The target is a peptidase C39-like domain-containing protein from Eubacteriales.

Target sequence: MTGNSTFEYYNANRDGKNVGDCTVRAISVALDQDWDTTYWGLCWEGYLAADMPSGNPVWGKYLRRKGWRRYLPEYEDMTVQEFAHEHPYGVYLLALDTHIVCVFDGRIVDTWNSGGKTVLYYWMED

Starting nanobody, numbered sequentially along the chain: QVQLVESGGGLVQSGDSLRLSCTASGRLSDAYYVGWYRQAPGKRRELVADIIGEDDIFYADSVKGRFTISRDNTKDTVYLQMNSLKPEDTAVYYCNAEKSYSNGQYWGKGTQVTVSS

Predicted complex (target, then binder):
Amino acid sequence: MTGNSTFEYYNANRDGKNVGDCTVRAISVALDQDWDTTYWGLCWEGYLAADMPSGNPVWGKYLRRKGWRRYLPEYEDMTVQEFAHEHPYGVYLLALDTHIVCVFDGRIVDTWNSGGKTVLYYWMED
Amino acid sequence: QVQLVESGGGLVQSGDSLRLSCTASGRLSDAYYVGWYRQAPGKRRELVADIIGEDDIFYADSVKGRFTISRDNTKDTVYLQMNSLKPEDTAVYYCNAEKSYSNGQYWGKGTQVTVSS
């Protein structure tokens, strides 16, 4: 029982650092843009909202501005690993209790495997 | 904890209007996100309309131009004005909110809207 066949380690941080930048990393993967572009985009959105750049309202508005839409997972208590298995194609940004992660063509792309965590809602491009 | 209670549903004819209300047991002004979702029989719960912050409003394509979401923080209430109702709008409508300082989402019990031809 591995449970990890869908996990792909990738650190999108500009300098490969292990810091609290999960929102910037996940969105950079999802939008296929460099970390700097995402960082400044979220900072600008945060400035306009007078809120922390990594806060749910800020990164949510950033995605909405880019044409992404918010959805509910297919069933209650769906895990990130179950989501990835059921979505082998497409790009998704999953909101977890204290984390955001990109599922890219069925792969959990991140610096640690959140496969066991519950998906609260997700974003995808409309 | 915030509790949400929906009201205003009912049975109406095609072309009629309804106004749904969702009243919070706590301060709704603390919620950065409020939304209306609906679930028709045999279908998944889907987003109808939401508000992020004060003025970032989204409507599903199926309801654009017919439905209007608003919030009145002085009454801790979210509204959904539904005009030109169609049989395909038949569903249970659920209110949803997220607070900036708490985790998770808050959901109401739902209110039934049935539109007959």
């Amino acid at each position: 029982m591995t449970g990890n066949s869908t996990f792909e380690y990738y650190n999108a941080n500009r300098d490969g650092k292990n810091v609290g930048d999960c929102t910037v990393r996940a969105i950079s993967v999802a939008l296929d843009q460099d970390w700097d572009t995402t960082y400044w985009g979220l900072c600008w959105e945060g400035y306009l909202a007078a809120d922390m750049p990594s806060g749910n309202p800020v990164w949510g508005k950033y995605l909405r501005r880019k044409g992404w839409r918010r959805y509910l997972p297919e069933y209650e208590d769906m895990t990130v690993q179950e989501f990835a298995h059921e979505h082998p194609y497409g790009v998704y940004l999953l909101a977890l209790d204290t984390h955001i992660v990109c599922v890219f063509d069925g792969r959990i792309v991140d610096t640690w495997n959140s496969g066991g965590k519950t998906v609260l809602y997700y974003w995808m491009e409309d | 904890q915030v509790q949400l209670v929906e009201s205003g549903g009912g049975l109406v004819q095609s072309g009629d209007s309804l106004r749904l209300s969702c009243t919070a047991s706590g301060r709704l002004s603390d919620a950065y996100y409020v939304g209306w979702y609906r679930q028709a029989p045999g279908k998944r719960r889907e987003l109808v309309a939401d508000i992020i912050g004060e003025d970032d409003i989204f409507y599903a394509d199926s309801v654009k131009g017919r439905f209007t979401i608003s919030r009145d923080n002085t009454k801790d209430t979210v509204y959904l004005q539904m005009n030109s109702l169609k049989p395909e709008d038949t569903a249970v409508y659920y209110c949803n909110a997220e607070k900036s300082y708490s985790n998770g989402q808050y959901w109401g019990k739902g209110t039934q809207v049935t539109v007959s031809s």

All structures and binding outcomes here are computational predictions, not measurements.

The first mutant combines Asp56Gly and Phe58Leu in CDR2, and the predicted verdict is detrimental. In the starting design, Asp56 rests against target Lys61 and forms a salt bridge with target Arg64, while Phe58 lies against target Arg64 and Arg69. Glycine removes the charge and leucine the ring, but the mutant cannot be placed reliably on the target, so its contacts are unknown. Both changes are dropped.

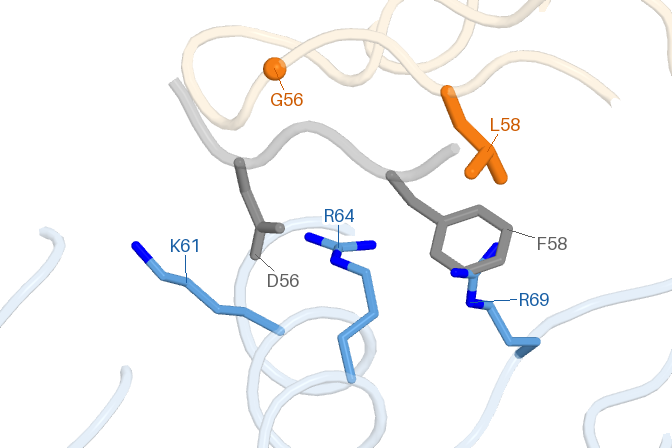
Asp56Gly and Phe58Leu near target Lys61, Arg64 and Arg69, with old side chains gray, new ones orange and target residues blue. The close-ups each come from a single predicted structure, whose polar contacts are dashed; the text goes by what most predictions agree on, which may be fewer bonds.

Versus the best design so far, Glu98Gln in CDR3 is predicted to bind about equally well. The salt bridge to target Arg70 becomes a hydrogen bond, and Gln98 also touches and hydrogen-bonds to target Tyr121. Binder Asn103 and Gln105 gain hydrogen bonds nearby, which may offset the lost charge. Glu98 stays.

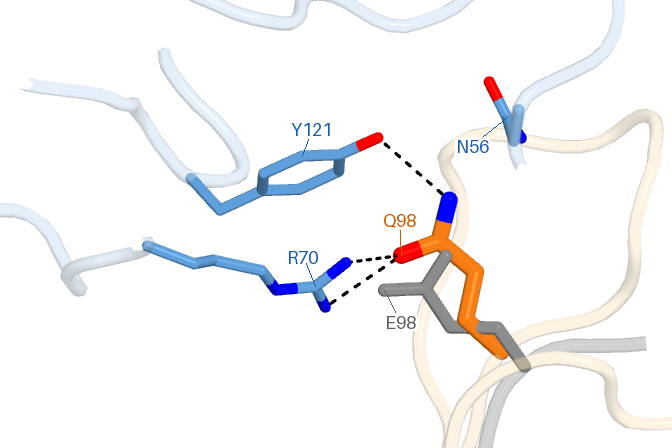
Glu98Gln with target Asn56, Arg70 and Tyr121.

With Ser100Tyr and Gly104Arg introduced into CDR3, predicted affinity rises. Neither original residue holds a steady contact. Now Tyr100 lies against target Asp51 and Pro57 and hydrogen-bonds to Asp51, while Arg104 forms a salt bridge with target Asp97. Binder Asn103 also gains a backbone-to-backbone hydrogen bond with Asp97 and touches target Ala95. Either change could be responsible, and both are carried forward.

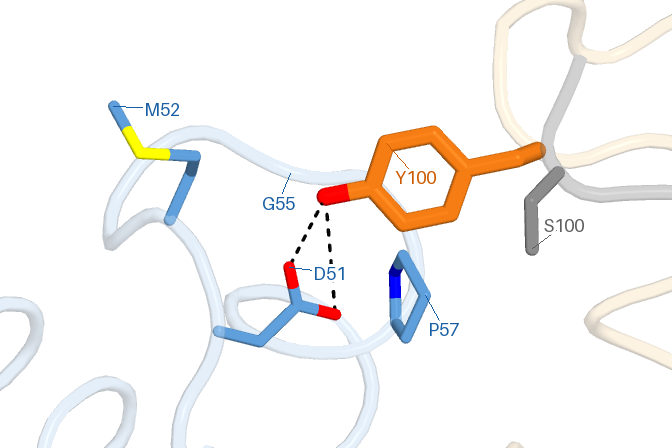
Ser100Tyr with target Asp51, Met52, Gly55 and Pro57.

Phe58Tyr in CDR2 together with Ser102Tyr in CDR3 comes out as detrimental to predicted binding. Tyr58 keeps the contacts with target Arg64 and Arg69 and adds a hydrogen bond to Arg69. However, Tyr102 loses serine's hydrogen bond to target Asp97, and binder Asn103 loses the contacts it just gained. The bulky ring may unsettle CDR3, though the pair does not isolate that. Neither is kept.

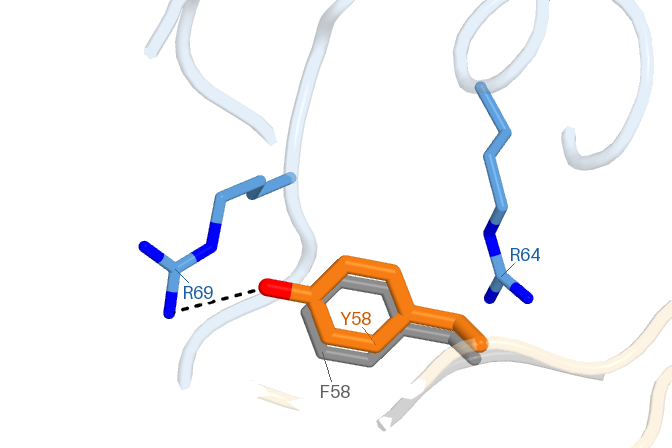
Phe58Tyr with target Arg64 and Arg69.

Ile52Leu in CDR2 should bind about as well as the best design so far, according to the model. Isoleucine touches target Pro57, Lys61, Arg64 and Trp123, whereas leucine touches only Pro57 and Gly60, and binder Asp56 loses its salt bridge to Arg64. The contacts do not explain why this costs so little. Ile52 stays.

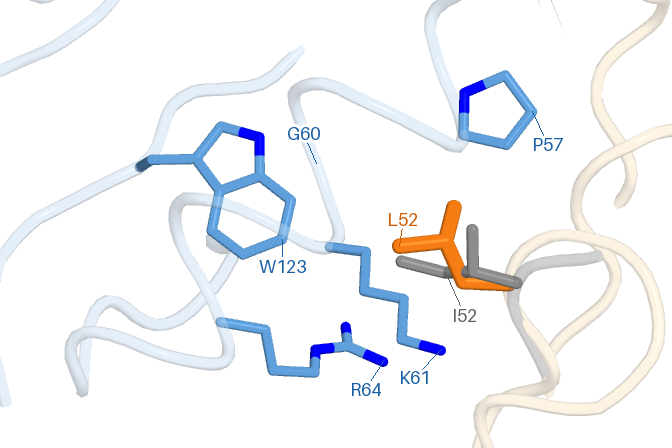
Ile52Leu with target Pro57, Gly60, Lys61, Arg64 and Trp123.

With Phe58Leu on its own, computed affinity falls. Leucine fails to hold the ring's contacts with target Arg64 and Arg69. Binder Asp50 also loses its salt bridge to Arg64, although binder Asp56 gains one to target Lys61. A flat ring suits arginine side chains, and in this setting leucine seems a poor substitute. Phe58 stays.

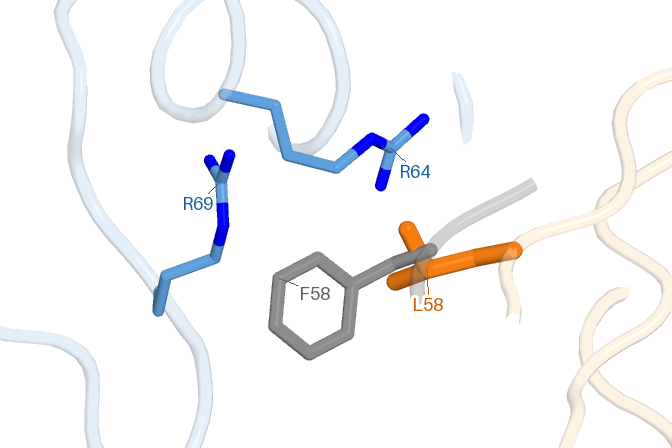
Phe58Leu with target Arg64 and Arg69.

For Arg104Glu in CDR3, the predicted effect is detrimental. The salt bridge with target Asp97 disappears, glutamate finds no lasting partner, and binder Asn103 loses its backbone bond to Asp97. Putting an acid near another acid is the likely problem, which supports a positive charge here. Arg104 is retained.

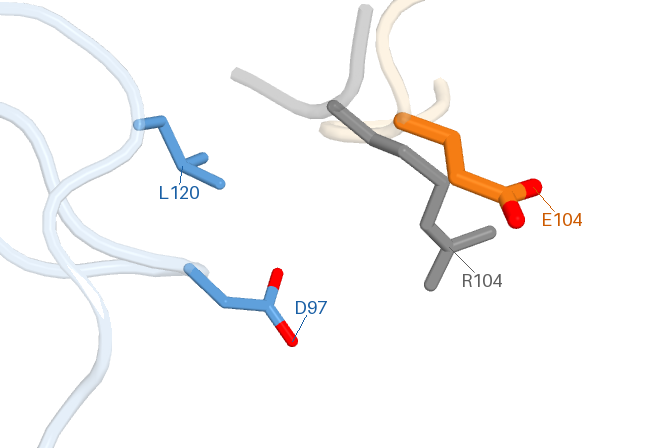
Arg104Glu with target Asp97 and Leu120.

Compared with the best design so far, Asp50Ser in CDR2 plus Gln105Phe in CDR3 is predicted to bind far worse. Serine cannot reproduce Asp50's salt bridge to target Arg64, and phenylalanine's side chain cannot make Gln105's hydrogen bond to the backbone of target Leu120. No trustworthy binding arrangement emerges, so the blame cannot be divided. Both are discarded.

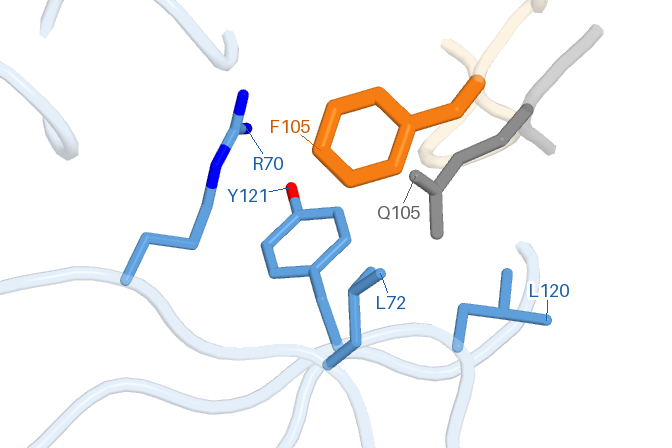
Gln105Phe with target Arg70, Leu72, Leu120 and Tyr121.

When Phe58Leu and Tyr100Leu go in together, predicted affinity falls sharply. This time Leu58 does reach target Arg64 and Arg69. Leu100 keeps tyrosine's contact with target Pro57 but loses all interaction with target Asp51, having no polar group to offer. The drop exceeds that of Phe58Leu alone, so Leu100 probably adds to it. Neither is kept.

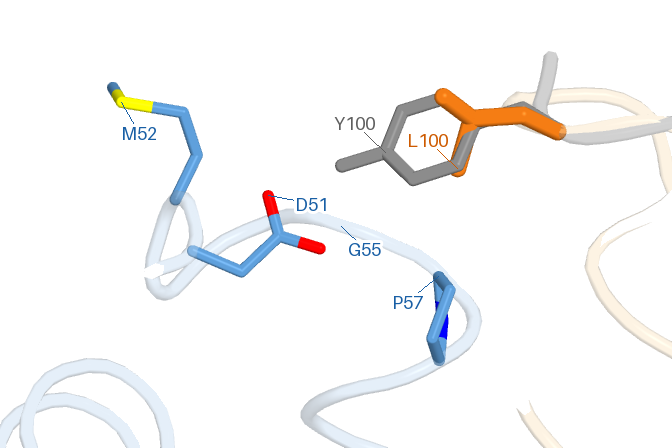
Tyr100Leu with target Asp51, Met52, Gly55 and Pro57.

Ile52Leu paired with Tyr100Glu is judged inconsequential for predicted binding. Leu52 trades target Arg64 for Gly60 while keeping Pro57, Lys61 and Trp123. Glu100 makes no steady contact, giving up both target Asp51 and Pro57. The contacts do not account for this tolerance, and it warns against treating the bond to Asp51 as essential. The best design so far stands.

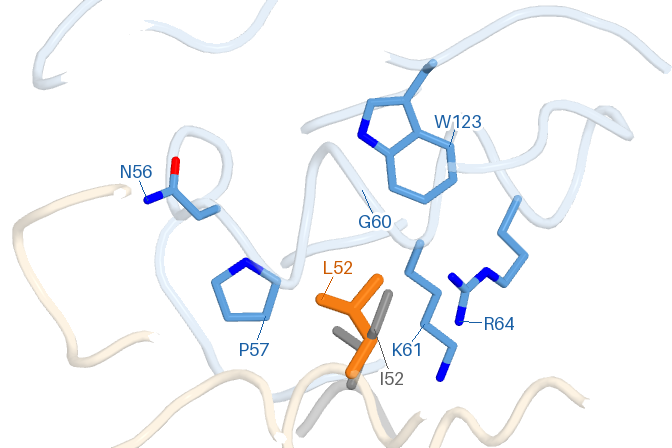
Ile52Leu with target Asn56, Pro57, Gly60, Lys61, Arg64 and Trp123.

Against the best design so far, Ile52Tyr with Phe58Ile is predicted to bind better. Tyr52 leaves target Pro57 and Lys61 and lies against Arg64, Arg70 and Trp123, while Ile58 keeps only target Arg69. Binder Asp56 adds a salt bridge to Lys61, and binder Glu98 adds hydrogen bonds to target Asn56 and Tyr121, although binder Asp50 loses Arg64 and Tyr100 loses its bond to target Asp51. The new ring at 52 may take over beside Arg64 from the one removed at 58, but neither change is tested alone. Both are carried forward.

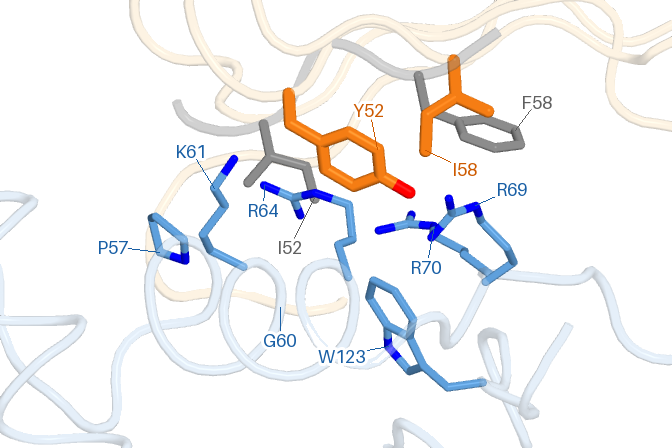
Ile52Tyr and Phe58Ile with target Pro57, Gly60, Lys61, Arg64, Arg69, Arg70 and Trp123.

With Tyr32Gly in CDR1 and Asp56Ile in CDR2, modelled affinity drops steeply. Tyr32 covers target Asn56 and Pro57 and hydrogen-bonds to the Asn56 backbone and to Arg64, whereas glycine only grazes Pro57. Ile56 gives up the salt bridges to target Lys61 and Arg64 for faint contact with Pro57 and Lys61. Either loss could be costly, and both changes are rejected.

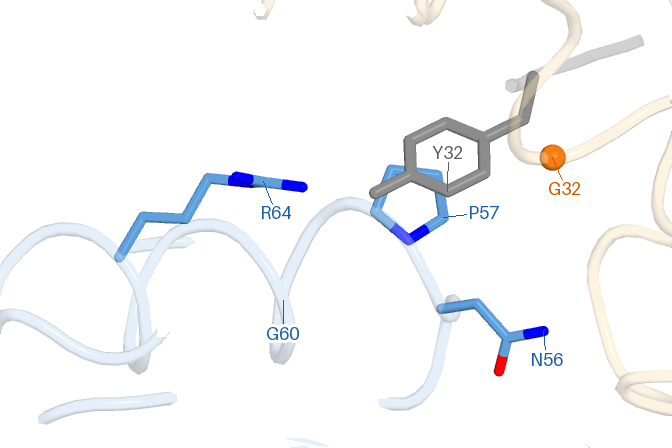
Tyr32Gly with target Asn56, Pro57, Gly60 and Arg64.

Glu98Gln, tried again on the updated design, gets a detrimental prediction. Glu98 now ties together target Asn56, Arg70 and Tyr121. Glutamine keeps hydrogen bonds to Arg70 and Tyr121 but loses the charge pairing and the bond to Asn56, and binder Lys99 and Tyr101 also lose hydrogen bonds. A change that was neutral earlier probably costs more because the glutamate now supports a wider network. Glu98 stays.

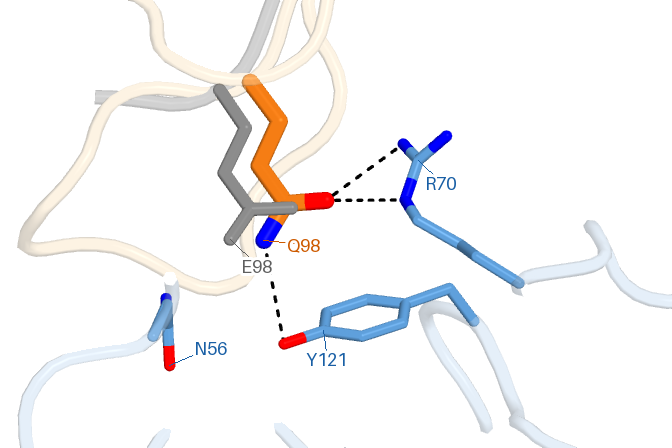
Glu98Gln with target Asn56, Arg70 and Tyr121.

Tyr33Glu in CDR1 with Asp56Asn is expected to bind far worse than the best design so far. Tyr33 lies against target Arg70, but glutamate only brushes it and Pro57, forming no salt bridge. The binder's new Asn56 loses both bridges to target Lys61 and Arg64, and binder Tyr32 comes away from Pro57. Asparagine is close to aspartate in size, so charge may matter at 56, though the lost ring confounds this. Neither is kept.

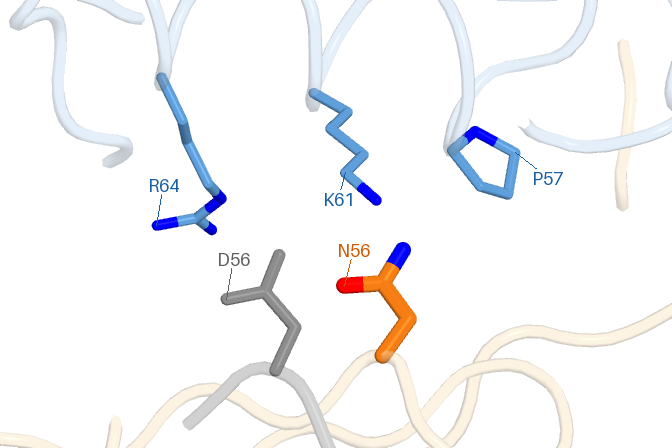
Asp56Asn with target Pro57, Lys61 and Arg64.

With Gln105Leu in CDR3, predicted affinity holds steady. Leucine loses glutamine's hydrogen bond to target Arg70 but still rests on target Tyr121, and binder Asp50 regains its salt bridge to target Arg64. The hydrogen bond therefore looks dispensable. With nothing gained overall, Gln105 stays.

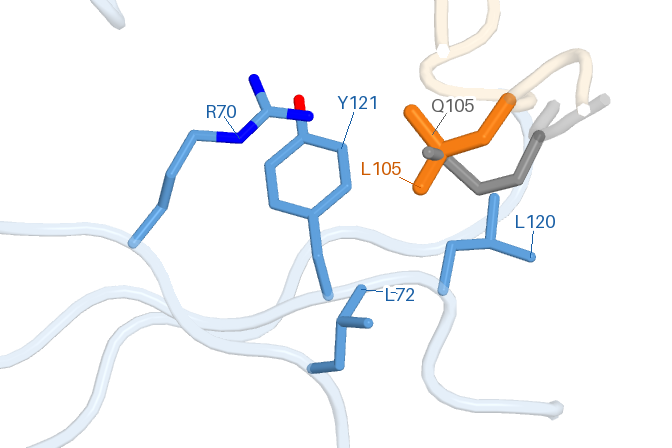
Gln105Leu with target Arg70, Leu72, Leu120 and Tyr121.

The computed verdict on Asp56Trp plus Tyr100Gln is strongly detrimental. Tryptophan lies against target Arg64 and Arg65 but cannot replace the salt bridges to Lys61 and Arg64. Gln100 touches target Pro57 as tyrosine does, although binder Lys99 and Tyr101 lose hydrogen bonds. Every mutant lacking Asp56 has fared worse, which points to that acid, but each also carries another change. Both changes are dropped.

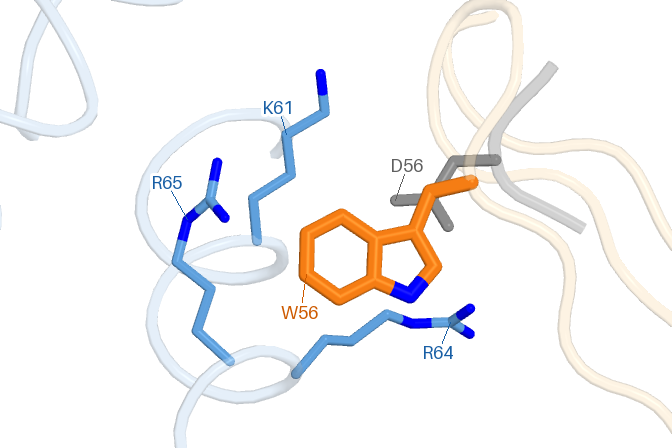
Asp56Trp with target Lys61, Arg64 and Arg65.

Versus the best design so far, Tyr100Lys is predicted to bind better. In this setting tyrosine touches only target Pro57. Lysine keeps that contact and adds a salt bridge to target Asp51, plausibly because it pairs a long hydrocarbon stem with a positive tip. Binder Asp50 also recovers target Arg64, and Tyr52 shifts from target Arg70 toward Pro57 and the Asn56 backbone. Lys100 is carried forward.

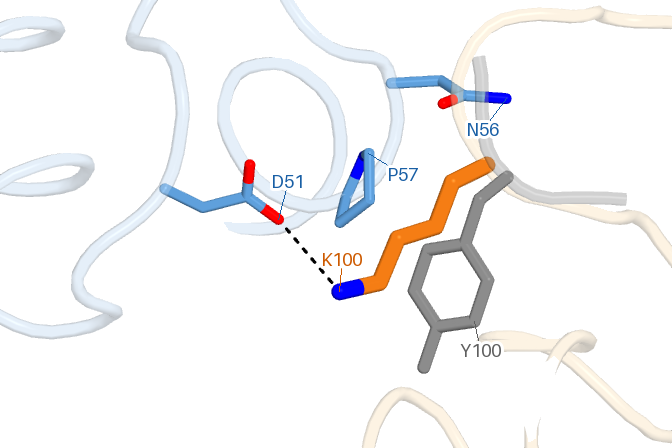
Tyr100Lys with target Asp51, Asn56 and Pro57.

With Gly53Asp in CDR2 and Glu98Gln introduced, predicted affinity falls. Position 53 has no steady contact before or after. Gln98 again gives up the salt bridge to target Arg70 and the bond to target Asn56, while binder Tyr32 and Tyr33 lose their packing against the target. This resembles the previous Glu98Gln result, though Asp53 may contribute. Neither is kept.

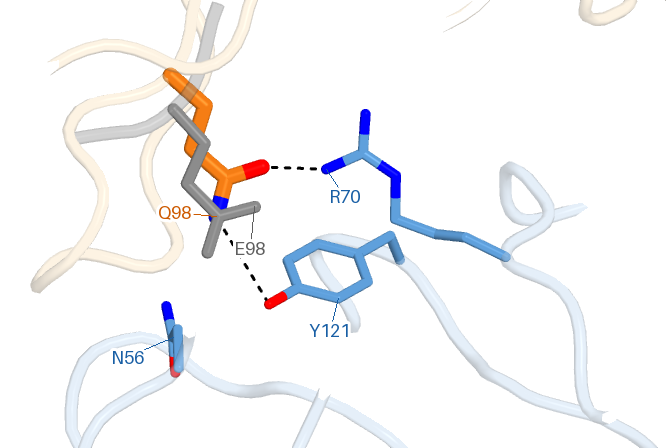
Glu98Gln with target Asn56, Arg70 and Tyr121.

The best design overall carries Ile52Tyr, Phe58Ile, Ser100Lys and Gly104Arg. It is predicted to bind far better than the starting nanobody, with a confidently modelled interface.

Final sequence: QVQLVESGGGLVQSGDSLRLSCTASGRLSDAYYVGWYRQAPGKRRELVADIYGEDDIIYADSVKGRFTISRDNTKDTVYLQMNSLKPEDTAVYYCNAEKKYSNRQYWGKGTQVTVSS

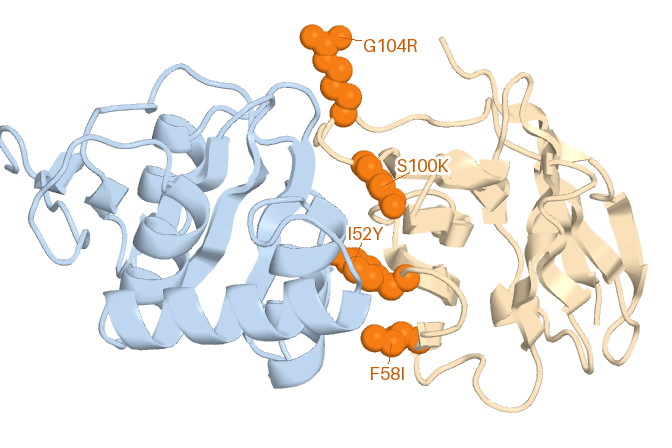
The whole final complex, with the target pale blue, the binder pale orange and side chains that differ from the start as orange spheres.

The predictions favor a binder that matches this target's charges patch by patch. The target's helical Lys61 and Arg64 are met by binder Asp56, with Asp50 also reaching Arg64, and target Arg70 is met by Glu98, which also bonds to target Asn56 and Tyr121. The target's acidic loop residues call for positive side chains: Lys100 for Asp51 and Arg104 for Asp97. These two have the clearest support from single changes.

Around those charges, the models favor tyrosine at binder 32 over target Asn56 and Pro57, at 33 against Arg70, and at 52 across the helix and Trp123, paired with isoleucine at 58 against Arg69. Binder Tyr101 and Asn103 add hydrogen bonds, and framework Tyr37, Arg45 and Trp107 cover target Leu72, though none of these is varied. Position 105 accepts glutamine or leucine against target Tyr121.

The predictions argue against an acid at 104, leucine at 58 alongside Ile52, and neutralizing Glu98 once its network has formed. Removing Asp50 or Asp56, stripping the CDR1 rings, or placing leucine at 100 or tyrosine at 102 also looks risky, although that evidence comes only from paired changes.